Student: The target is an AraC-type arabinose-binding/dimerisation domain-containing protein from bacteria: MQTASIFQNVTFQDKKPKMDLLLETNGSKEYRLAFAEGQYLKEHTTAASIIVEIVEGNIDFGVNGSKISLTKGMLVTLEPNVPHDLFAITQSIVRLSIHKKD

The starting antibody Fv, numbered sequentially along each chain, is: VH: EVKLVESGGGLVQPGGSLRLSCATSGFTISSFNMAWVRQPPGKALEWLAFIRAGEYVVTTDYSASVKGRFTISRDNSQSILYLQMNTLRAEDSATYYCARPITSDSDKDYWGQGTLVTVSA VL: QVLMTQTPLSLPVSLGDQASISCRSSQSLENYRGRYLLEWYLQKPGQSPKLLIYKMSNRESGVPDRFSGSGSGTDFTLKISRVEAEDLGVYYCFQSFQKPKTFGGGTKLEIK

In silico complex, binder last:
């Protein structure tokens, strides 16, 4: 049994959100993204299905030319290779689950 | 409705300490950024300290003029914001305001009415 | 620390005049969404400050249309199209983008 805390040992960096691997299973990698207020993870893709969960804060989530505000407890799924970005309206803690390829 | 009420101001000698309180109501204090701002008599506003929203990951910022001497904190269960002021100087004499500043798409900012601190021998 | 410079320090007007207040920042206030994190506050005599404008140009709810904010680069302007008696007081610009957050020195809007 592996355990991790999404809230312990959180640090922030100046320009980019801080990305830390919390847990890894055979099926997924579970990351924490720590966004200081106003930080931006620029548009990118992931070659796997992902789930994005807002654990604390408020993220302006950009996908398909649209932006949606995500707050505590909201989840979003994306299929592989869908371009997206994240902008932290407030300080935010985000869980990123990346599905491993079969 | 949203209310902010400062207390704890008064006369204090240089080198002394004072703790200001801001009683809040009408919102969950840990869900909003909160700030302390001061204004010496007849002078400009000065931002002092900021505590960010978040129950579990709490961060704070200070102006250079008070960093190391003042500490912002909050009691989430009692809905009170604090400013602990140590090593007070004459230039710290001011009206002290607590505030809930606007965030993106919030409908309003909120300020208390202020509490006066006078640092004098 | 971002320095916020307001001009003029005092702006005497007649009621009904247009008023224009300038604020200059020592650094960019533009976030990654292209918005300037610049706010304008009014403090009337004996009162707490009250927000007028946020994100450079957005009026707070209840603020009259005669108030408008604009800017380019590091230069920001608050305009009052027709000054009314209730508009008198001290105006402050405030940047909330860089740490620590900072106010300008203030501009007193007063009757000639």
């Amino acid at each position: 049994m592996q355990t991790a805390s999404i809230f312990q040992n959180v640090t922030f960096q100046d320009k980019k959100p801080k990305m830390d691997l919390l847990l890894e299973t055979n099926g997924s990698k579970e990351y924490r993204l720590a966004f200081a207020e106003g930080q931006y993870l620029k548009e990118h893709t992931t070659a796997a299905s992902i789930i994005v969960e807002i654990v604390e804060g408020n993220i302006d989530f950009g996908v398909n030319g649209s932006k949606i505000s995500l707050t505590k407890g909201m989840l979003v799924t994306l299929e592989p290779n869908v371009p997206h970005d994240l902008f932290a309206i407030t300080q935010s803690i985000v869980r990123l689950s990346i599905h491993k390829k079969d | 409705e949203v209310k902010l009420v400062e207390s704890g101001g008064g006369l204090v000698q240089p080198g002394g300490s004072l703790r200001l309180s801001c009683a809040t109501s009408g919102f969950t204090i840990s869900s909003f950024n909160m700030a302390w701002v001061r204004q010496p008599p007849g002078k400009a506003l000065e931002w002092l300290a900021f505590i960010r929203a978040g129950e579990y990951v709490v961060t704070t910022d200070y102006s250079a003029s008070v960093k190391g001497r003042f500490t912002i904190s909050r009691d989430n269960s009692q809905s009170i914001l604090y400013l602990q002021m140590n090593t007070l100087r004459a230039e710290d004499s001011a009206t002290y305001y607590c505030a809930r500043p606007i965030t993106s798409d919030s409908d309003k900012d909120y300020w208390g009415q202020g509490t006066l601190v006078t640092v004098s021998a | 620390q971002v320095l916020m410079t307001q001009t003029p320090l005092s702006l005497p007007v007649s009621l009904g005049d247009q008023a224009s207040i300038s604020c200059r920042s020592s650094q960019s206030l533009e976030n990654y969404r292209g918005r300037y994190l610049l706010e304008w506050y009014l403090q009337k005599p004996g009162q707490s400050p009250k927000l007028l404008i946020y994100k450079m140009s957005n009026r707070e709810s209840g603020v009259p249309d005669r108030f408008s904010g604009s800017g380019s680069g590091t230069d920001f302007t608050l305009k009052i199209s027709r000054v009314e008696a209730e508009d008198l007081g001290v105006y402050y610009c405030f940047q909330s983008f860089q740490k620590p957050k900072t106010f300008g020195g203030g501009t007193k809007l007063e009757i000639k």

Tutor: All structures and effects here are computed predictions, with no experimental confirmation.

Student: In CDR-H2, heavy-chain Glu55 and Tyr56 make backbone hydrogen bonds to target Glu56, and Tyr56 packs against target Phe7 and Glu56. Do E55S and Y56P improve predicted binding, or are they a liability?

Tutor: They're a large predicted liability, so the starting design remains the template. No reliable pose emerges. Proline lacks an aromatic ring and a backbone NH, which may disrupt this loop's fit, though E55S could contribute.

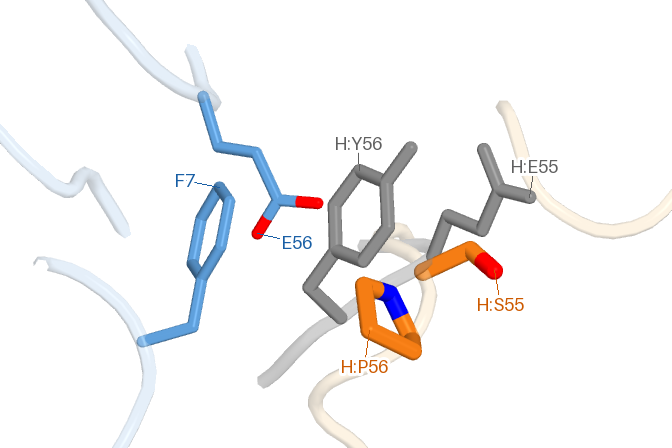
Heavy-chain E55S and Y56P overlaid on the earlier pose near target Phe7 and Glu56, with old side chains gray, new ones orange and target residues blue. Each close-up shows one of several predicted models, with close polar atoms joined by dashes; a bond that most other predictions lack is treated as absent in the text.

Student: Heavy-chain Arg52 forms a salt bridge with target Glu37 and rests on Gln91. In which direction does R52H push binding?

Tutor: Upward, as predicted, making this the template. His52 hydrogen-bonds to Glu37 and packs against it and Gln91. Heavy-chain Asn33, Glu55 and Thr103 gain contacts with target Glu37, Lys72 and Thr90 respectively, although some packing on Phe12 and Phe87 goes. The compact ring may let neighbouring loops settle closer.

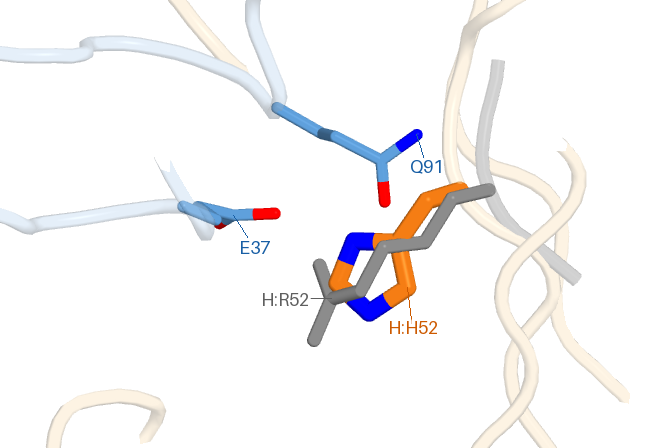
Heavy-chain R52H with target Glu37 and Gln91.

Student: Heavy-chain Ala53 just grazes target Gln91. Characterise the effect of A53F.

Tutor: Strongly unfavourable: predicted binding suffers, and the template stays. The complex has no dependable pose, perhaps because a rigid ring cannot fit here.

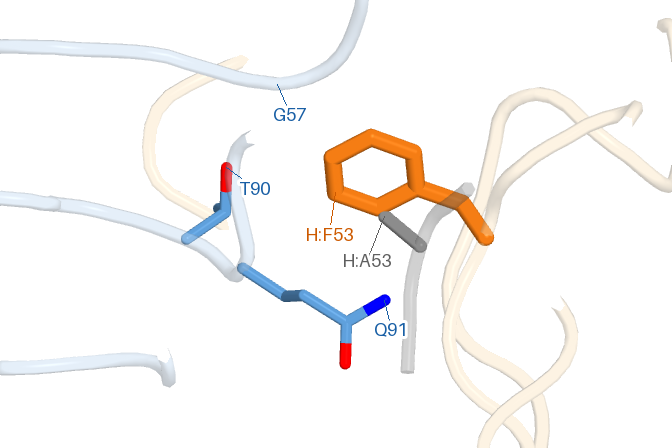
Heavy-chain A53F with target Gly57, Thr90 and Gln91.

Student: Heavy-chain Asn33 hydrogen-bonds to target Glu37. Light-chain Arg33 forms salt bridges with target Asp60 and Asp85, bonds to Asp60's backbone, and packs against Tyr40, Lys67 and Phe87. Is heavy-chain N33S with light-chain R33Y neutral?

Tutor: No, it's predicted to be detrimental and is dropped. Ser33 hardly reaches Glu37, and heavy-chain His52 stops packing there. Tyr33 keeps Tyr40 and Phe87 but cannot pair with the aspartates. Lost polar contacts on either chain could be responsible.

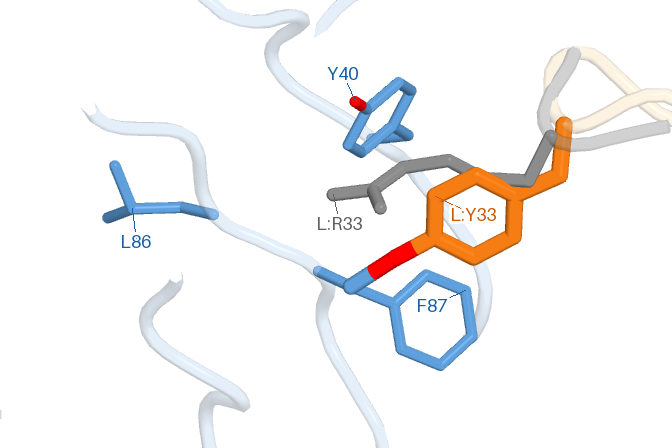
Light-chain R33Y near target Tyr40, Leu86 and Phe87, with the old binder overlaid on the new pose.

Student: Heavy-chain Thr103, in CDR-H3, lies against target Thr90, and light-chain Tyr32, in CDR-L1, against target Tyr40. Do T103I and Y32L tend to improve or spoil binding?

Tutor: They improve predicted binding, and both join the template. Ile103 and Leu32 keep the same partners. Aliphatic side chains may fit these surfaces better, but the contacts don't reveal which edit helps.

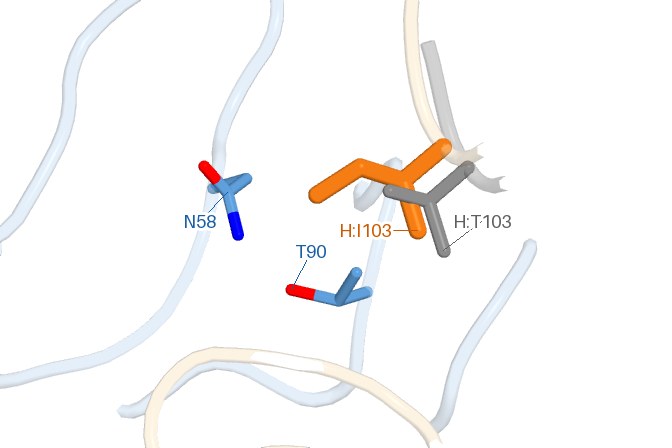
Heavy-chain T103I with target Asn58 and Thr90.

Student: Heavy-chain Tyr56 still contacts target Phe7 and Glu56, while heavy-chain Thr59 hydrogen-bonds to target Gln91. Does the Y56D, T59S variant retain less affinity than the template?

Tutor: Yes, far less in the prediction, so it's discarded. Ser59 preserves the hydrogen bond. Asp56 keeps Phe7 and the backbone bond, but stops packing on target Glu56 and puts negative charge beside it. Losing the ring and adding repulsion are plausible causes.

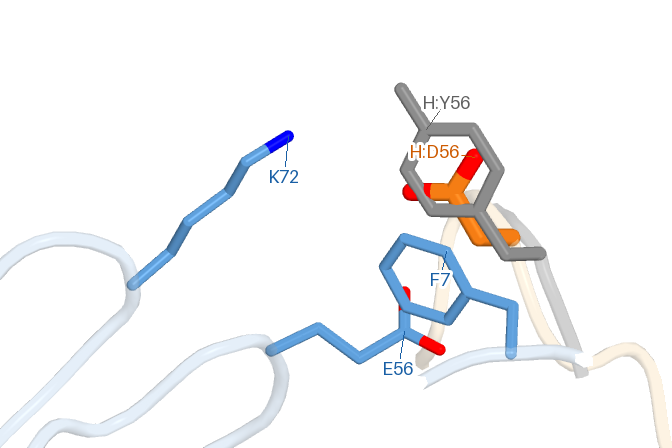
Heavy-chain Y56D with target Phe7, Glu56 and Lys72.

Student: Heavy-chain Ala53 now sits against target Thr90, and Tyr56 against target Phe7 and Glu56. Are A53F and Y56R an improvement or a liability?

Tutor: A severe predicted liability, leaving the template unchanged. No convincing pose appears. A53F did that alone, so this says little about arginine.

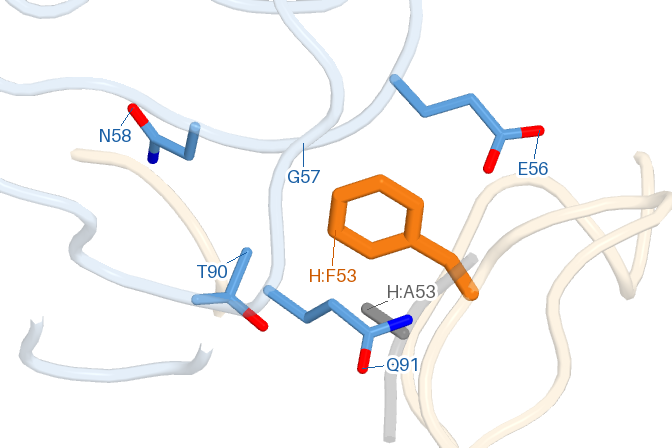
Heavy-chain A53F with target Glu56, Gly57, Asn58, Thr90 and Gln91.

Student: Heavy-chain Ala53 touches target Thr90, while heavy-chain Ile102 has no lasting target contact. Which way do A53L and I102K push binding?

Tutor: Upward in the prediction, and both are carried forward. Leu53 packs on Thr90 and adds a backbone hydrogen bond to Gln91, while Lys102 finds no steady partner. Heavy-chain Glu55 loses its bridge to target Lys72, Tyr56 its backbone bond to target Glu56, and Val57 its packing on target Ile93. Leucine may fill space without a ring's rigidity, though its effect isn't isolated.

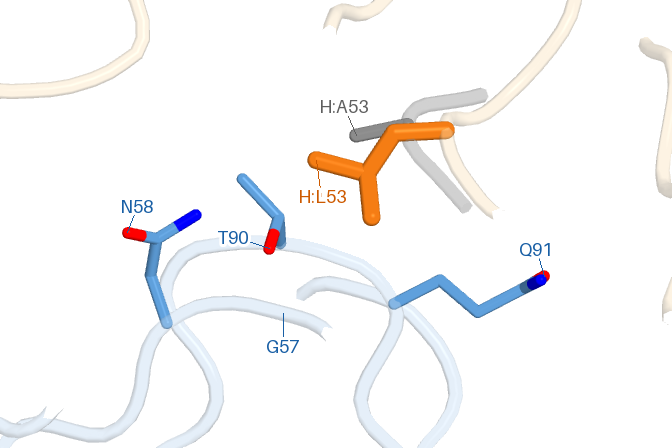
Heavy-chain A53L with target Gly57, Asn58, Thr90 and Gln91.

Student: Heavy-chain Ser31 has no stable contact, and heavy-chain Glu55 bonds through its backbone to the similarly charged target Glu56. How would you characterise S31D with E55K?

Tutor: Neutral: predicted binding is about the same, so the template stands. Asp31 forms a salt bridge with target Lys72, and Lys55 keeps the backbone bond without the repulsion. These exposed charges may simply be worth little.

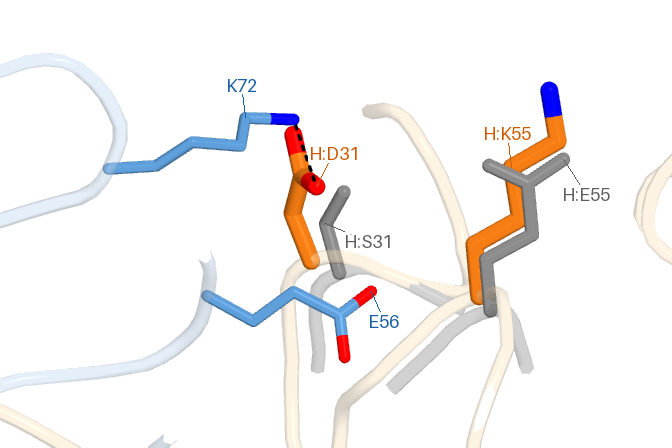
Heavy-chain S31D and E55K with target Glu56 and Lys72.

Student: Heavy-chain Ser104 makes no regular contact, and light-chain Lys101, in CDR-L3, forms a salt bridge with target Glu37. Are S104T and K101R neutral?

Tutor: Yes, predicted to be roughly neutral, and neither is kept. Thr104 only brushes target Asn58 and Ser69, and Arg101 preserves the bridge. Heavy-chain Tyr56 regains its backbone bond to target Glu56, without evident benefit.

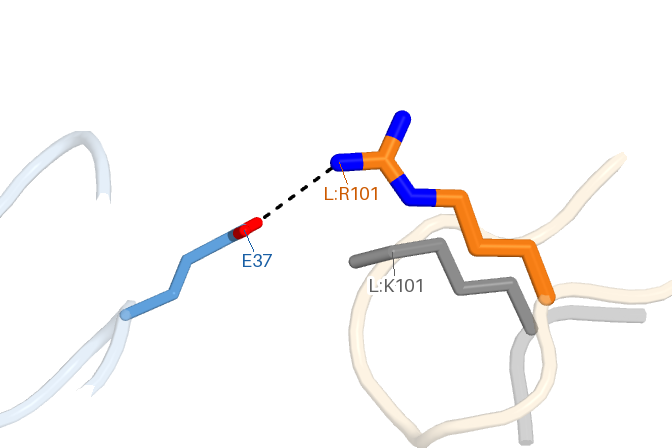
Light-chain K101R with target Glu37.

Student: Does light-chain K101R alone, at that same bridge to target Glu37, improve or spoil binding?

Tutor: It's predicted to do neither, so lysine stays. The bridge persists, suggesting that either positive side chain serves.

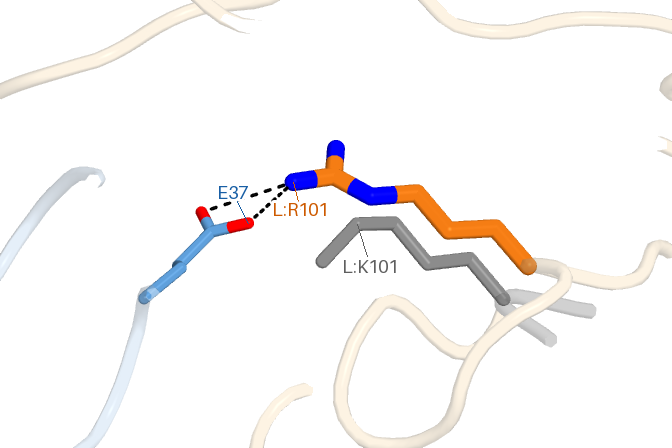
Light-chain K101R alone, facing target Glu37.

Student: Heavy-chain Tyr56 packs against target Phe7, and heavy-chain Ile103 against target Thr90. Does the Y56E, I103M variant retain less affinity than the template?

Tutor: Yes, its predicted affinity is much lower, and it's set aside. Both partners remain, so the contacts don't explain the drop. Glutamate may be a poor replacement for a ring against Phe7, but methionine could share the blame.

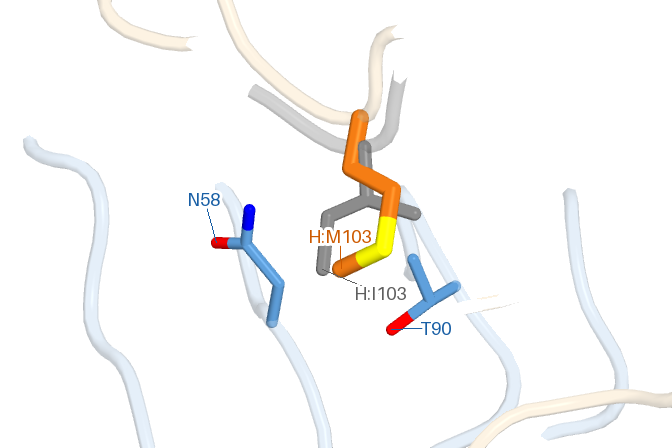
Heavy-chain I103M with target Asn58 and Thr90.

Student: Heavy-chain Asn33 now only skims target Glu37 and Thr90, while Ile103 rests on Thr90. Do N33R and I103Y help, or are they a liability?

Tutor: They're a predicted liability, so the template holds. Arg33 bridges to Glu37 and packs on Thr90. Tyr103 leaves Thr90, hydrogen-bonding to target Gly57 and Asn58 and packing on Gly57 and Thr71. Heavy-chain Leu53 gains packing on target Glu56, but Glu55 and Val57 lose their backbone bonds to target Glu56 and Gln91. The added bulk may shift CDR-H2, costing more than the new contacts repay.

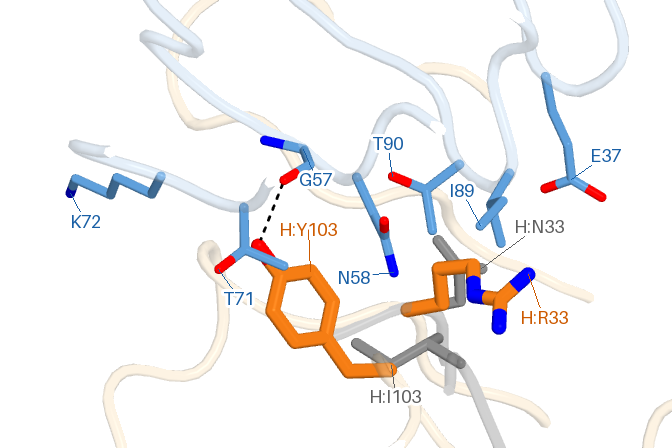
Heavy-chain N33R and I103Y with target Glu37, Gly57, Asn58, Thr71 and Thr90.

Student: Heavy-chain His52 packs on target Glu37 and Gln91, and light-chain Arg33 pairs with target Asp60 and Asp85 beside Tyr40, Lys67 and Phe87. Where do H52R and R33L push binding?

Tutor: Sharply downward in the prediction, and neither is adopted. Arg52 restores its salt bridge to Glu37, but Leu33 keeps only Tyr40 and Phe87. Undoing the helpful histidine and leaving the aspartates unpaired probably both cost something.

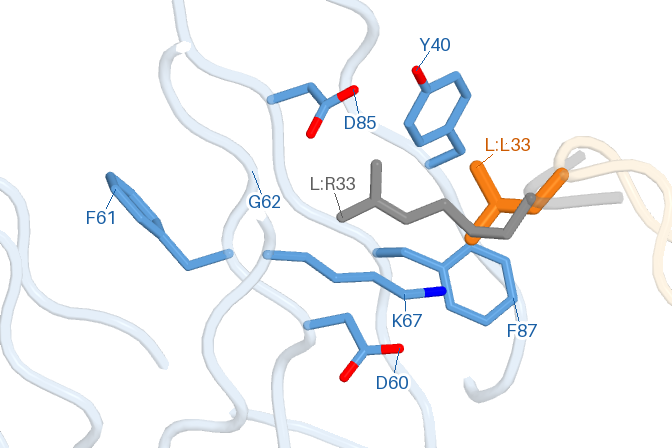
Light-chain R33L with target Tyr40, Asp60, Lys67, Asp85 and Phe87.

Student: Heavy-chain Leu53 packs on target Thr90 and bonds to Gln91, while heavy-chain Glu55 bonds to target Glu56. Characterise L53H with E55H.

Tutor: Very unfavourable for predicted binding, so the template is retained. No trustworthy pose results. Histidine at 53 echoes the trouble with phenylalanine's ring, although His55 may also matter.

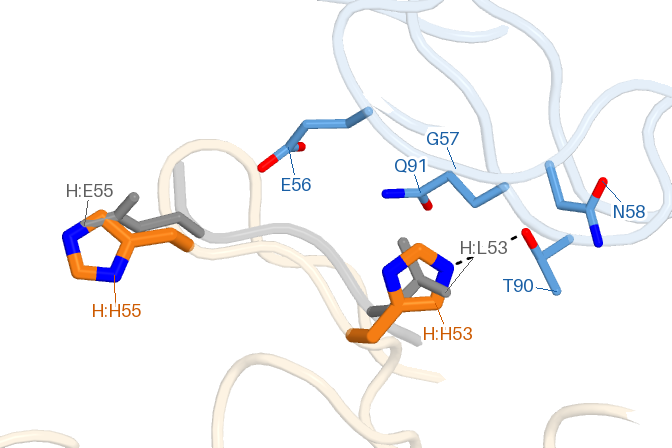
Heavy-chain L53H and E55H with target Glu56, Gly57, Asn58, Thr90 and Gln91.

Student: Heavy-chain Gly54 lightly touches target Glu56, and Ile103 lies against target Thr90. Are G54K and I103Q neutral?

Tutor: No, they're predicted to be highly detrimental and are dropped. The pose is too uncertain to read. The loop may need glycine's flexibility, or glutamine may pack poorly against Thr90.

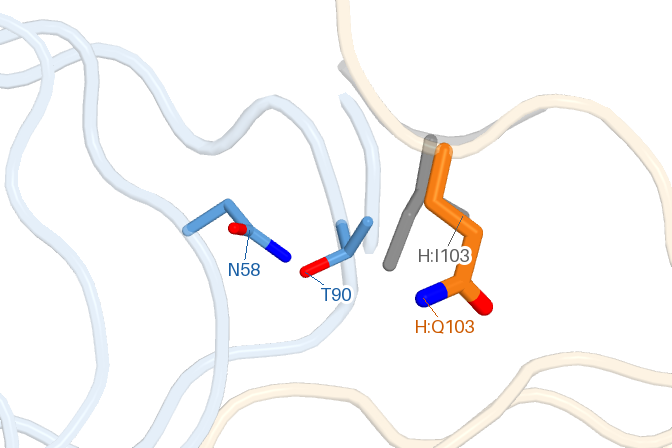
Heavy-chain I103Q overlaid on the earlier pose near target Asn58 and Thr90.

Student: Which design is best overall?

Tutor: The template carrying heavy-chain R52H, A53L, I102K and T103I with light-chain Y32L. Its predicted binding is far better than the start's, with moderate confidence in the interface.

Its sequence is: VH: EVKLVESGGGLVQPGGSLRLSCATSGFTISSFNMAWVRQPPGKALEWLAFIHLGEYVVTTDYSASVKGRFTISRDNSQSILYLQMNTLRAEDSATYYCARPKISDSDKDYWGQGTLVTVSA VL: QVLMTQTPLSLPVSLGDQASISCRSSQSLENLRGRYLLEWYLQKPGQSPKLLIYKMSNRESGVPDRFSGSGSGTDFTLKISRVEAEDLGVYYCFQSFQKPKTFGGGTKLEIK

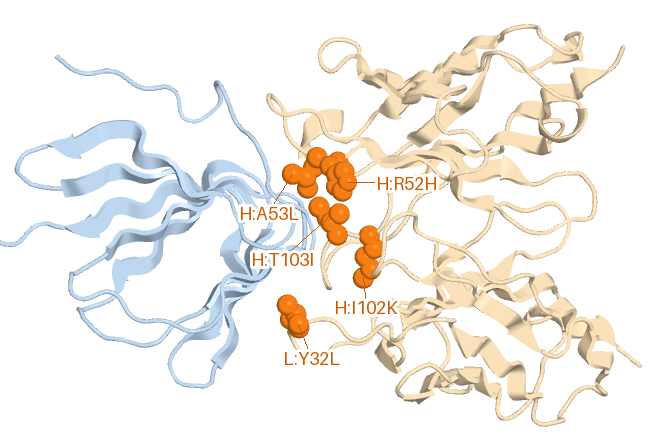
The final complex, with the target pale blue, the binder pale orange and side chains differing from the start as orange spheres.

Student: What does this target want from a binder?

Tutor: The predictions favor a closely fitted heavy-chain CDR-H2: His52 against target Glu37 and Gln91, Leu53 on Thr90, and aromatic Tyr56 on Phe7. Val57 covers target Val10 and Phe12, Thr59 bonds to Gln91, and the loop's backbone bonds to Glu56 and Gln91. Heavy-chain Ile103 adds aliphatic packing on Thr90.

On the light chain, they favor Arg33 pairing with target Asp60 and Asp85, Leu32 against Tyr40, and lysine or arginine at 101 facing Glu37.

They argue against rings at heavy-chain 53, replacing Gly54 or Tyr56, and removing light-chain Arg33's charge, though most of that evidence comes from paired edits. Extra salt bridges are no guarantee of better predicted binding.